# Side-chain substitutions in a nanobody against a response regulatory domain-containing protein

The target was a response regulatory domain-containing protein, or possibly one domain of it, with this sequence: MNLYILEDSVLIQNRLIRLVEEVPGMHVLGVASDMGSAYQALLGNDADALILDIQLADGNGLQLLKNIKQSKPGIKVVVLTNHVTEDNRLHAMRAGADGFLDKSTDFSLLQDYLLRWQQPDSNHQIN

The binder was a nanobody, and it started out as: EVQLVESGGGVVQPGGSLRLSCVASRITVSSAVMAWYRQTPGNQRDWLATIFIDGWTVYADSVKGRFTVSRDNAKNTVYLQMNSLRPEDTALYYCRDERNDYWGQGTLVTVSS

Computed backbone of the complex, before any changes:
Amino acid sequence: MNLYILEDSVLIQNRLIRLVEEVPGMHVLGVASDMGSAYQALLGNDADALILDIQLADGNGLQLLKNIKQSKPGIKVVVLTNHVTEDNRLHAMRAGADGFLDKSTDFSLLQDYLLRWQQPDSNHQIN
Amino acid sequence: EVQLVESGGGVVQPGGSLRLSCVASRITVSSAVMAWYRQTPGNQRDWLATIFIDGWTVYADSVKGRFTVSRDNAKNTVYLQMNSLRPEDTALYYCRDERNDYWGQGTLVTVSS
Repeated sequence: MNLYILEDSVLIQNRLIRLVEEVPGMHVLGVASDMGSAYQALLGNDADALILDIQLADGNGLQLLKNIKQSKPGIKVVVLTNHVTEDNRLHAMRAGADGFLDKSTDFSLLQDYLLRWQQPDSNHQIN
Repeated sequence: EVQLVESGGGVVQPGGSLRLSCVASRITVSSAVMAWYRQTPGNQRDWLATIFIDGWTVYADSVKGRFTVSRDNAKNTVYLQMNSLRPEDTALYYCRDERNDYWGQGTLVTVSS
């Protein structure tokens, strides 16, 4: 299962790569620091999942979330952010996020999402 | 059948400006994800800019701040405003419906001193 990371901090990028690669069957296709580069990469590859931050140097990552779901509706998206507010959670979920996680506390929950998404028969899960 | 027809290409001096147009038929540009690409001889088409259904725009680094994508829904047309043109912007420019993979024929832009 192939994953792309949109995060402008190199320190956080490197931590995310290690966490994702610890999950069996996960592969990091690449990282981007801005929404244009992330979108360009997602046009050119078969990413199954995206980790994105809301607060990016070039704007609000929720804009990419909303619009990437229109272009690639099957992509799984986890928002991972330091800006955990009810408004941000609601906006992310309305835009089609498959998860919304706190960077400071929830990295183990990220791995739980990745494991769940790899289940061969994920279509039998009731939501 | 969907058609995308680009126009507005031509010869311009470095530092000049051009506006390209892409007139669509059998799709509605306000309900499509529309993009601009360019191609130099012997190379793949390079993505430049996309305008999404909600009007949000995203740009490649090479053109950010110089190029602007927009649309006129009444004319069913997408535009690319190109400012501060450089010789390396010389290319064949294409309009694309990104979700459905429809391409125009292209319009040639030449930036020469």

The site lay mostly on the target's helices, with M35, G36, S37, Y39, Q40 and L43 in one stretch and Q63, L64, N67, Q70 and S71 in another. The target's loop residues D34 and D58 completed it. We count sequentially along each chain, without an antibody numbering scheme.

All the structures and effects here are a model's predictions, plausible but never checked by experiment. Each variant was made from the best design so far, which we'll call the parent, and compared with it.

## F52L and E98L

We began with two substitutions in the binder. F52, in CDR2, rested against the target's Y39 and N67, while E98, in CDR3, hydrogen-bonded to Y39. Both became leucine.

With this pair, the binder was predicted to hold the target far less firmly, and the parent stayed. The model could not place the variant reliably. Losing an aromatic ring and a hydrogen bond around the same tyrosine may have been responsible, though we cannot separate the two.

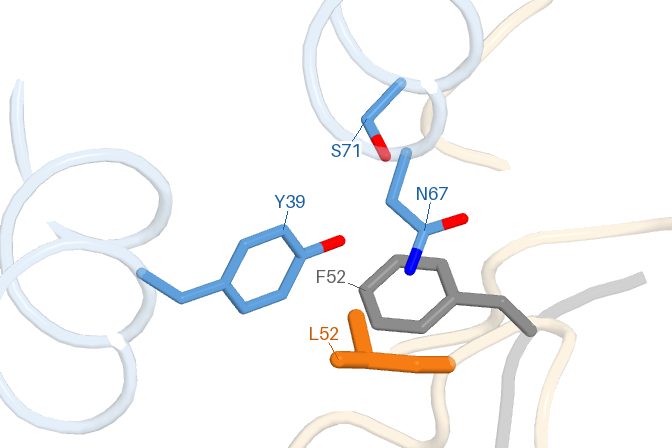
F52L is shown near the target's Y39, N67 and S71, with the old side chain in gray, the new one in orange and target residues in blue. These views use one predicted model apiece and draw its polar contacts as dashes; the description keeps to bonds found in a majority of the models.

## T28D and W56M

The binder's T28, in CDR1, had no lasting contact with the target. Its W56, in CDR2, lay against target residues M35, Q63, L64 and N67.

The double substitution was thought to leave the binder better able to bind, and this variant became the parent. D28 made no lasting contact either, while M56 kept M35, Q63 and L64 and let go of N67. The binder's D54 lost a salt bridge to target K66 but gained a hydrogen bond to N67, and the binder's K64 formed a salt bridge with target D34.

Perhaps the slimmer, flexible methionine let the loop settle differently, although T28D may also have contributed.

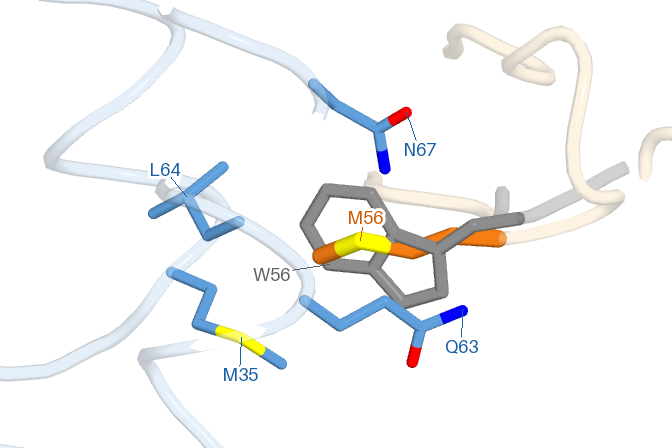
W56M is shown with the target's M35, Q63, L64 and N67.

## D54F and Y59L

In this parent, D54 in CDR2 hydrogen-bonded to the target's Q63 and N67. Y59, farther along the binder, only grazed target G36.

Relative to the parent, D54F with Y59L greatly weakened the predicted association, so neither was kept. No dependable pose emerged. Phenylalanine cannot accept hydrogen bonds from those two amides, which offers one explanation, but Y59 might also have supported the nanobody's own structure.

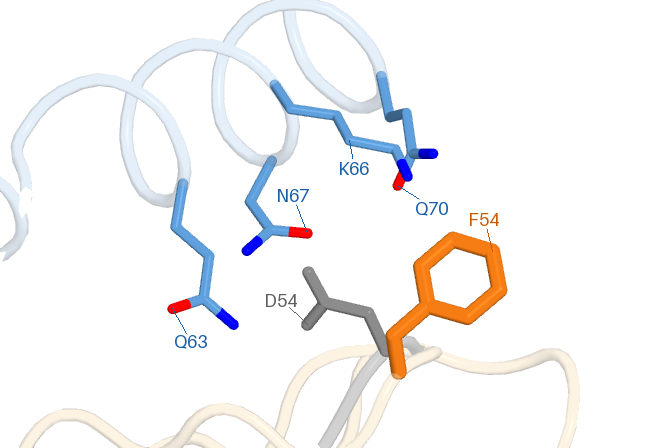
D54F is overlaid on the parent's pose, beside the target's Q63, K66, N67 and Q70.

## V58L

Next came a single substitution in CDR2, where V58 sat against the target's M35, G36 and Y39.

The computed outcome for engagement of the target was an improvement, and V58L was carried forward. Leucine touched the same three residues, so the gain probably came from a closer fit. Glycine has no side chain, and leucine's extra reach may have filled the space over G36 more completely.

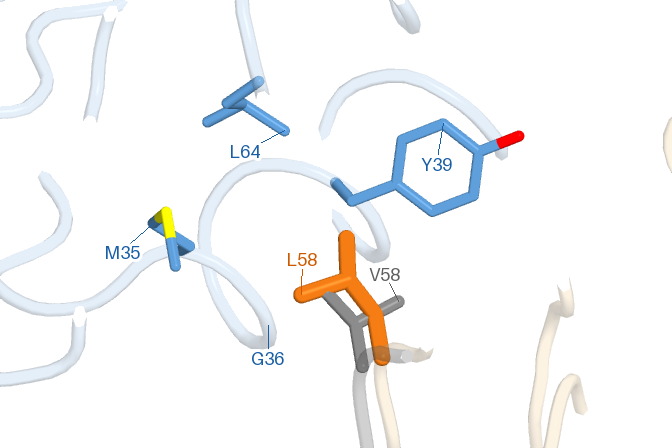
V58L is shown among the target's M35, G36, Y39 and L64.

## T50S and E98D

Here two binder side chains each lost a carbon. T50, in CDR2, had leaned on the target's Y39. E98 had hydrogen-bonded to Y39 and lain against both it and L43.

With these substitutions, the modelled binder held the target less firmly, and we kept the parent. S50 and D98 each only brushed Y39, and the hydrogen bond and the L43 contact were gone. The chemical groups were much the same, so size and reach were the likely issue, at either position or both.

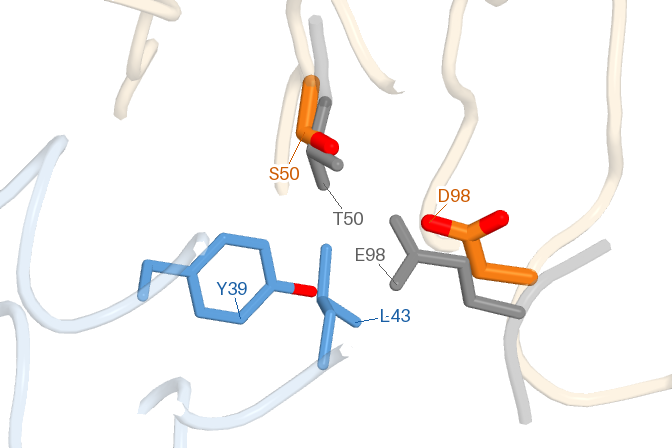
T50S and E98D are shown with the target's Y39 and L43.

## F52S and R99K

This variant replaced F52, which lay against the target's Y39 and N67, along with R99 in CDR3, which touched target Q70.

It was expected to be much less able to bind, and was set aside. The model found no convincing arrangement for the complex. Lysine preserved the positive charge, whereas serine removed the whole ring, so F52S is the more natural suspect, although that remains an inference.

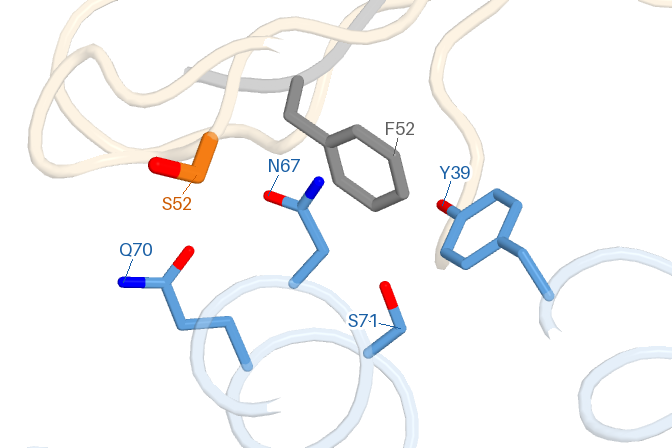
F52S is shown with the target's Y39, N67, Q70 and S71.

## I53W

The binder's I53, in CDR2, made only glancing contact with the target's Q70. It was replaced by the much larger tryptophan.

That substitution sharply weakened the computed association, and the parent stayed. Yet W53 both pressed against Q70 and hydrogen-bonded to it. These contacts don't explain the result, and they remind us that a richer local interaction need not make a better design.

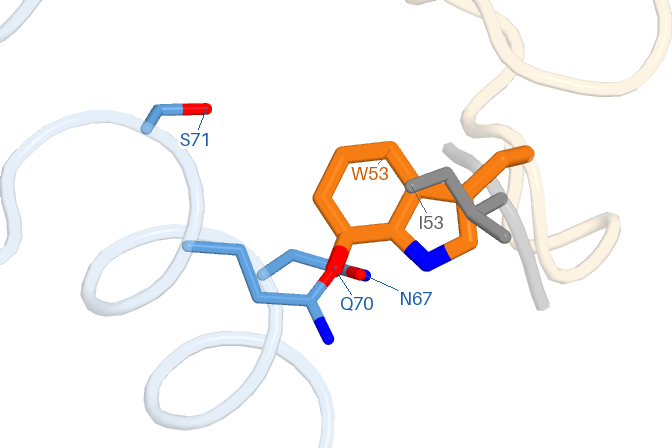
I53W is shown beside the target's N67, Q70 and S71.

## D54N and L58V

D54N removed the charge from the binder residue that hydrogen-bonded to target Q63 and N67. L58V restored valine against the target's M35, G36 and Y39.

The predicted outcome for engagement was a large loss, and both were dropped. The variant had no reliable pose. Now, the earlier parent with V58 did have one, and it differed from this variant only by D54N. That points to the aspartate, whose charged pair of acceptor oxygens may suit the two target amides better than another amide does.

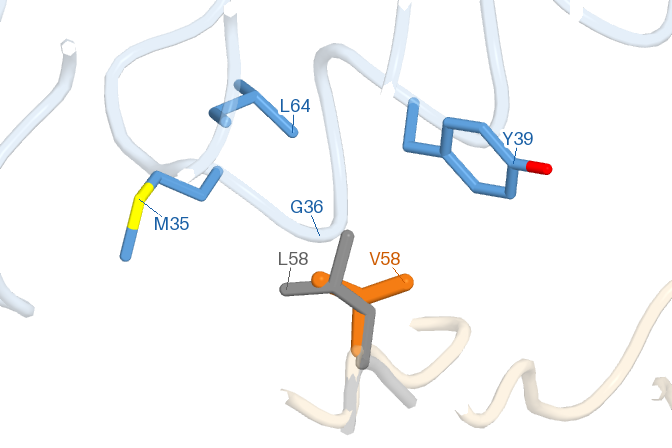
L58V is shown with the target's M35, G36, Y39 and L64.

## S31T

S31, in the binder's CDR1, had no persistent contact with the target, and threonine added a methyl group there.

With S31T, the binder was predicted to hold the target about as firmly, so the parent was unchanged. T31 also stayed clear of the target, which presumably left the extra methyl with little to do.

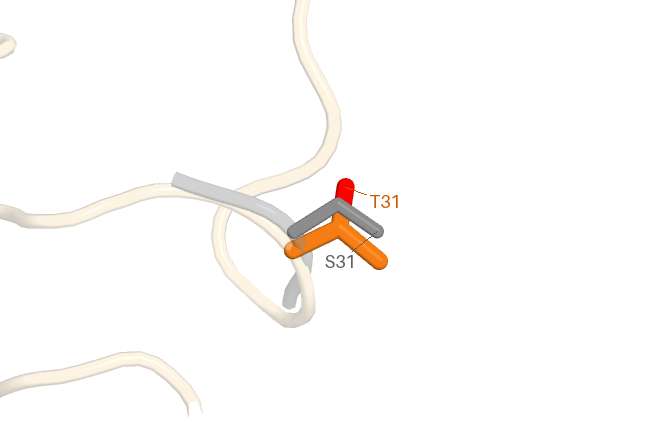
S31T is shown with no target residue near enough to be drawn.

## L58F and E98Q

The binder's L58 covered target M35, G36 and Y39. Its E98 touched L43 and Y39, with a hydrogen bond to the tyrosine.

The L58F and E98Q variant was thought to be far less able to bind, and went no further. Its position on the target was uncertain. A rigid ring may have been too bulky over G36, or neutral glutamine may have been a poorer partner for the Y39 hydroxyl.

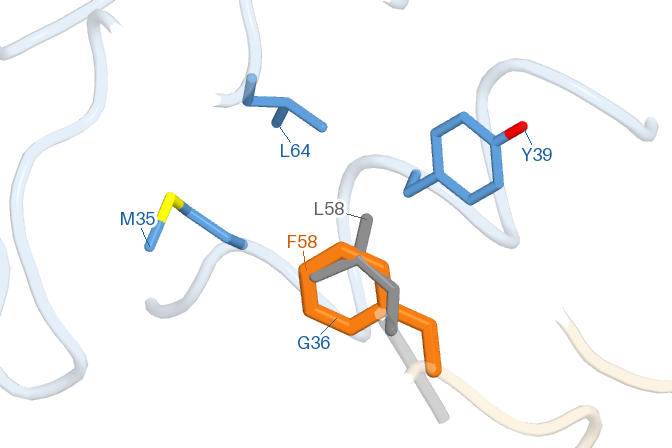
L58F is shown with the target's M35, G36, Y39 and L64.

## S31T and V33I

S31T appeared again, this time with V33I, also in CDR1. S31 was away from the target, while V33 just skimmed the target's Y39 and S71.

Relative to the parent, the pair strengthened the predicted association, and both passed into the new parent. T31 still made no regular contact, but I33 settled against Q70 and S71. Because S31T alone had made little difference, V33I probably supplied the gain, its extra carbon closing a gap to that helix.

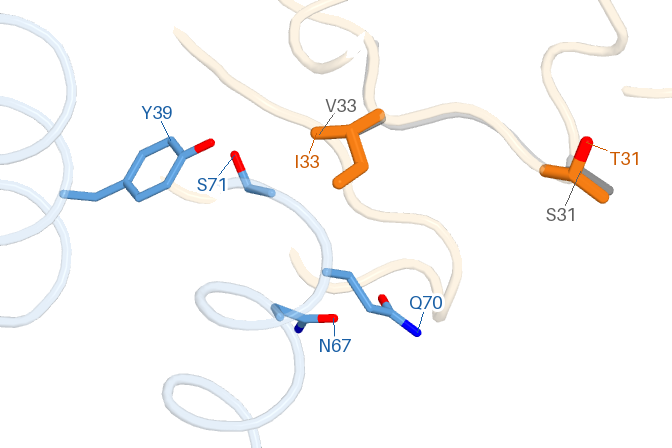
S31T and V33I are shown with the target's Y39, N67, Q70 and S71.

## F52Y and R99H

F52Y added a hydroxyl to the binder's ring against target Y39 and N67. R99H shortened a side chain that, in this parent, rested on target S71.

The modelled outcome for engagement was a severe loss, and the parent stood. With no trustworthy pose, we can only suggest that the hydroxyl lacked room or that histidine could not stand in for the long, charged arginine.

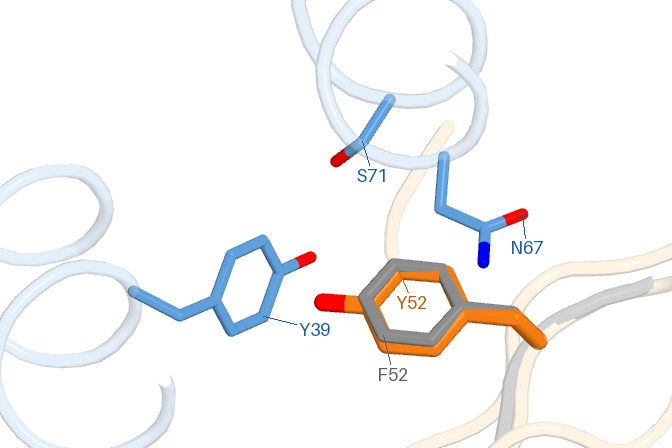
F52Y is overlaid on the parent's pose, near the target's Y39, N67 and S71.

## D54Y and Y59I

The binder's D54 hydrogen-bonded to target Q63 and N67 and also nestled against Q63. Y59 still made only light contact with target G36.

With D54Y and Y59I, the binder was expected to hold the target much less firmly, so neither was retained. The model did not settle on a pose. Tyrosine, like phenylalanine and asparagine, lacks the carboxylate, which fits a need for aspartate here, though Y59I may have shared the blame.

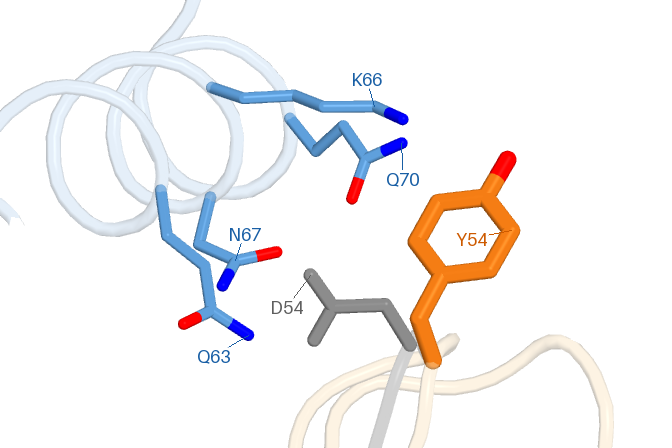
D54Y is overlaid on the parent's pose, beside the target's Q63, K66, N67 and Q70.

## F52Y and R99T

F52Y returned, at the contact with target Y39 and N67. This time threonine replaced the binder's R99, next to target S71.

This variant was predicted to be far less able to bind, and was discarded. It too lacked a credible pose. The shared tyrosine could explain both F52Y results, but both variants also lost the arginine, so the cause stayed open.

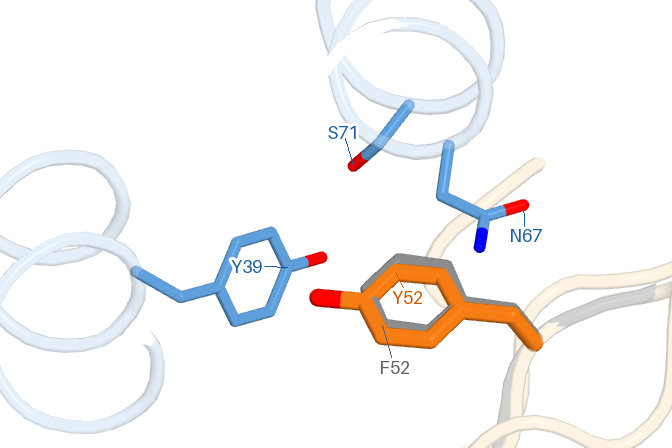
F52Y, from the variant with R99T, is overlaid on the parent's pose near the target's Y39, N67 and S71.

## F52P and L58A

Both of these CDR2 residues touched the target's Y39, with F52 also reaching N67, and L58 reaching M35 and G36.

Together the substitutions greatly weakened the computed association, and the parent remained. No clear binding arrangement was found. Both removed hydrophobic surface around Y39, and proline may also have distorted the CDR2 backbone.

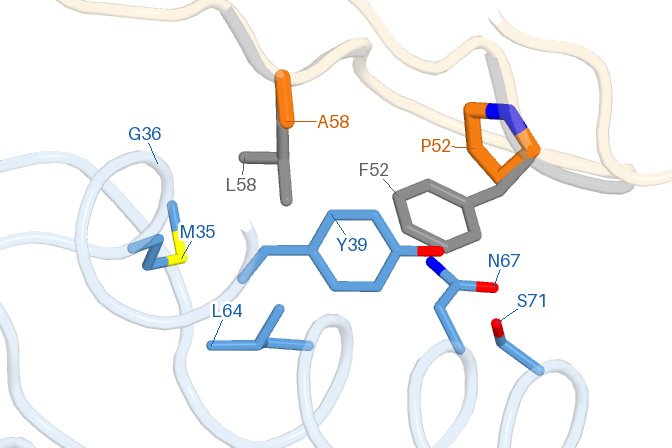
F52P and L58A are overlaid on the parent's pose, with the target's M35, G36, Y39, L64, N67 and S71.

## T50E and I53T

The binder's T50 sat against target Y39, while I53 was only just in contact with target Q70.

For engagement of the target, the predicted outcome was a large loss, and the pair was not kept. The model could not position this variant with any certainty. Glutamate may have put a long, charged side chain where there was little room, and the smaller, polar T53 may have altered the loop.

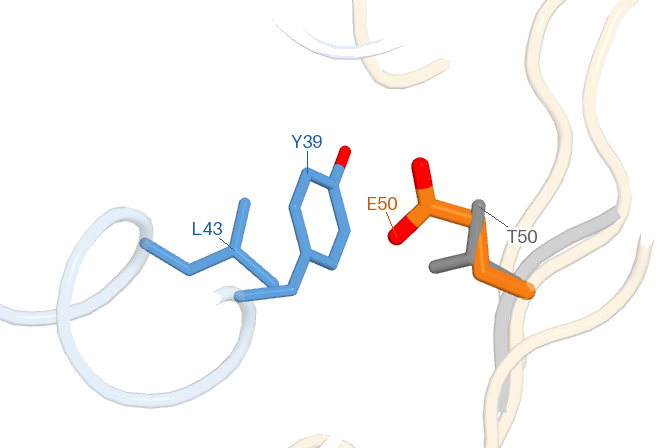
T50E is overlaid on the parent's pose, with the target's Y39 and L43.

## T50N and F52T

These substitutions put polar residues at two CDR2 positions facing the target's Y39. T50 had touched the tyrosine, and F52 had touched both it and N67.

With both, the binder was computed to hold the target far less firmly, and the parent stayed. Again there was no dependable pose. Losing threonine's methyl and phenylalanine's ring plausibly stripped Y39 of much of its nonpolar cover.

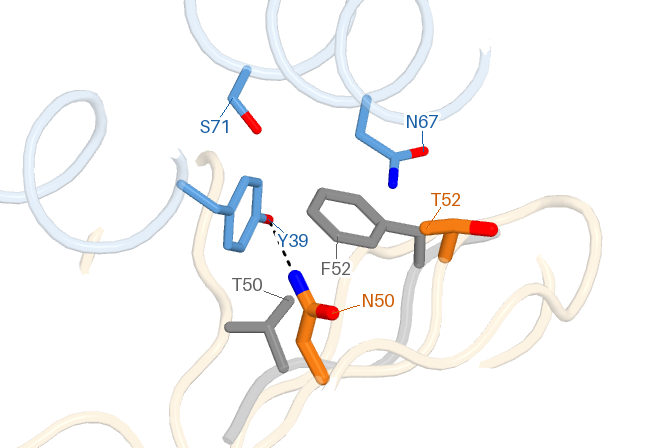
T50N and F52T are shown with the target's Y39, N67 and S71.

## The resulting design

The best design overall carried T28D, S31T, V33I, W56M and V58L. It was predicted to bind far better than the starting nanobody, with a confidently modelled interface.

Its sequence was: EVQLVESGGGVVQPGGSLRLSCVASRIDVSTAIMAWYRQTPGNQRDWLATIFIDGMTLYADSVKGRFTVSRDNAKNTVYLQMNSLRPEDTALYYCRDERNDYWGQGTLVTVSS

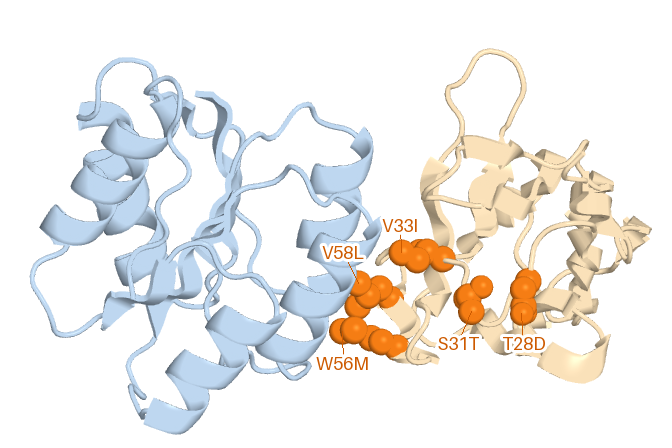
The whole final complex is shown with the target in pale blue, the binder in pale orange and the side chains that differ from the start as orange spheres.

## What this target wants

The predictions favored a binder that surrounded the target's Y39. The binder's T50, F52, L58 and framework W47 lay against it, with W47 also covering G36, Q40 and L43. E98 supplied a hydrogen bond and had the length to reach L43. Along the other helical stretch, the model favored a compact carboxylate at binder position 54 for the target's Q63 and N67, with R99 resting on S71.

The predicted gains came with moderately sized hydrophobic side chains. These were leucine at 58 over the target's M35 and G36, isoleucine at 33 against Q70 and S71, and, less certainly, methionine at 56 against M35, Q63 and L64. Binder positions 28 and 31 made no sustained contact.

The predictions argued against tryptophan at 53 and against losing the charge at 54. Every variant that replaced T50, F52, Y59, E98 or R99 also fared worse, though always with a second substitution, so the case for each is less firm. On the whole, the model favored keeping the hydrogen bonds and the ring at 52, and refining the nonpolar fit around them in small steps.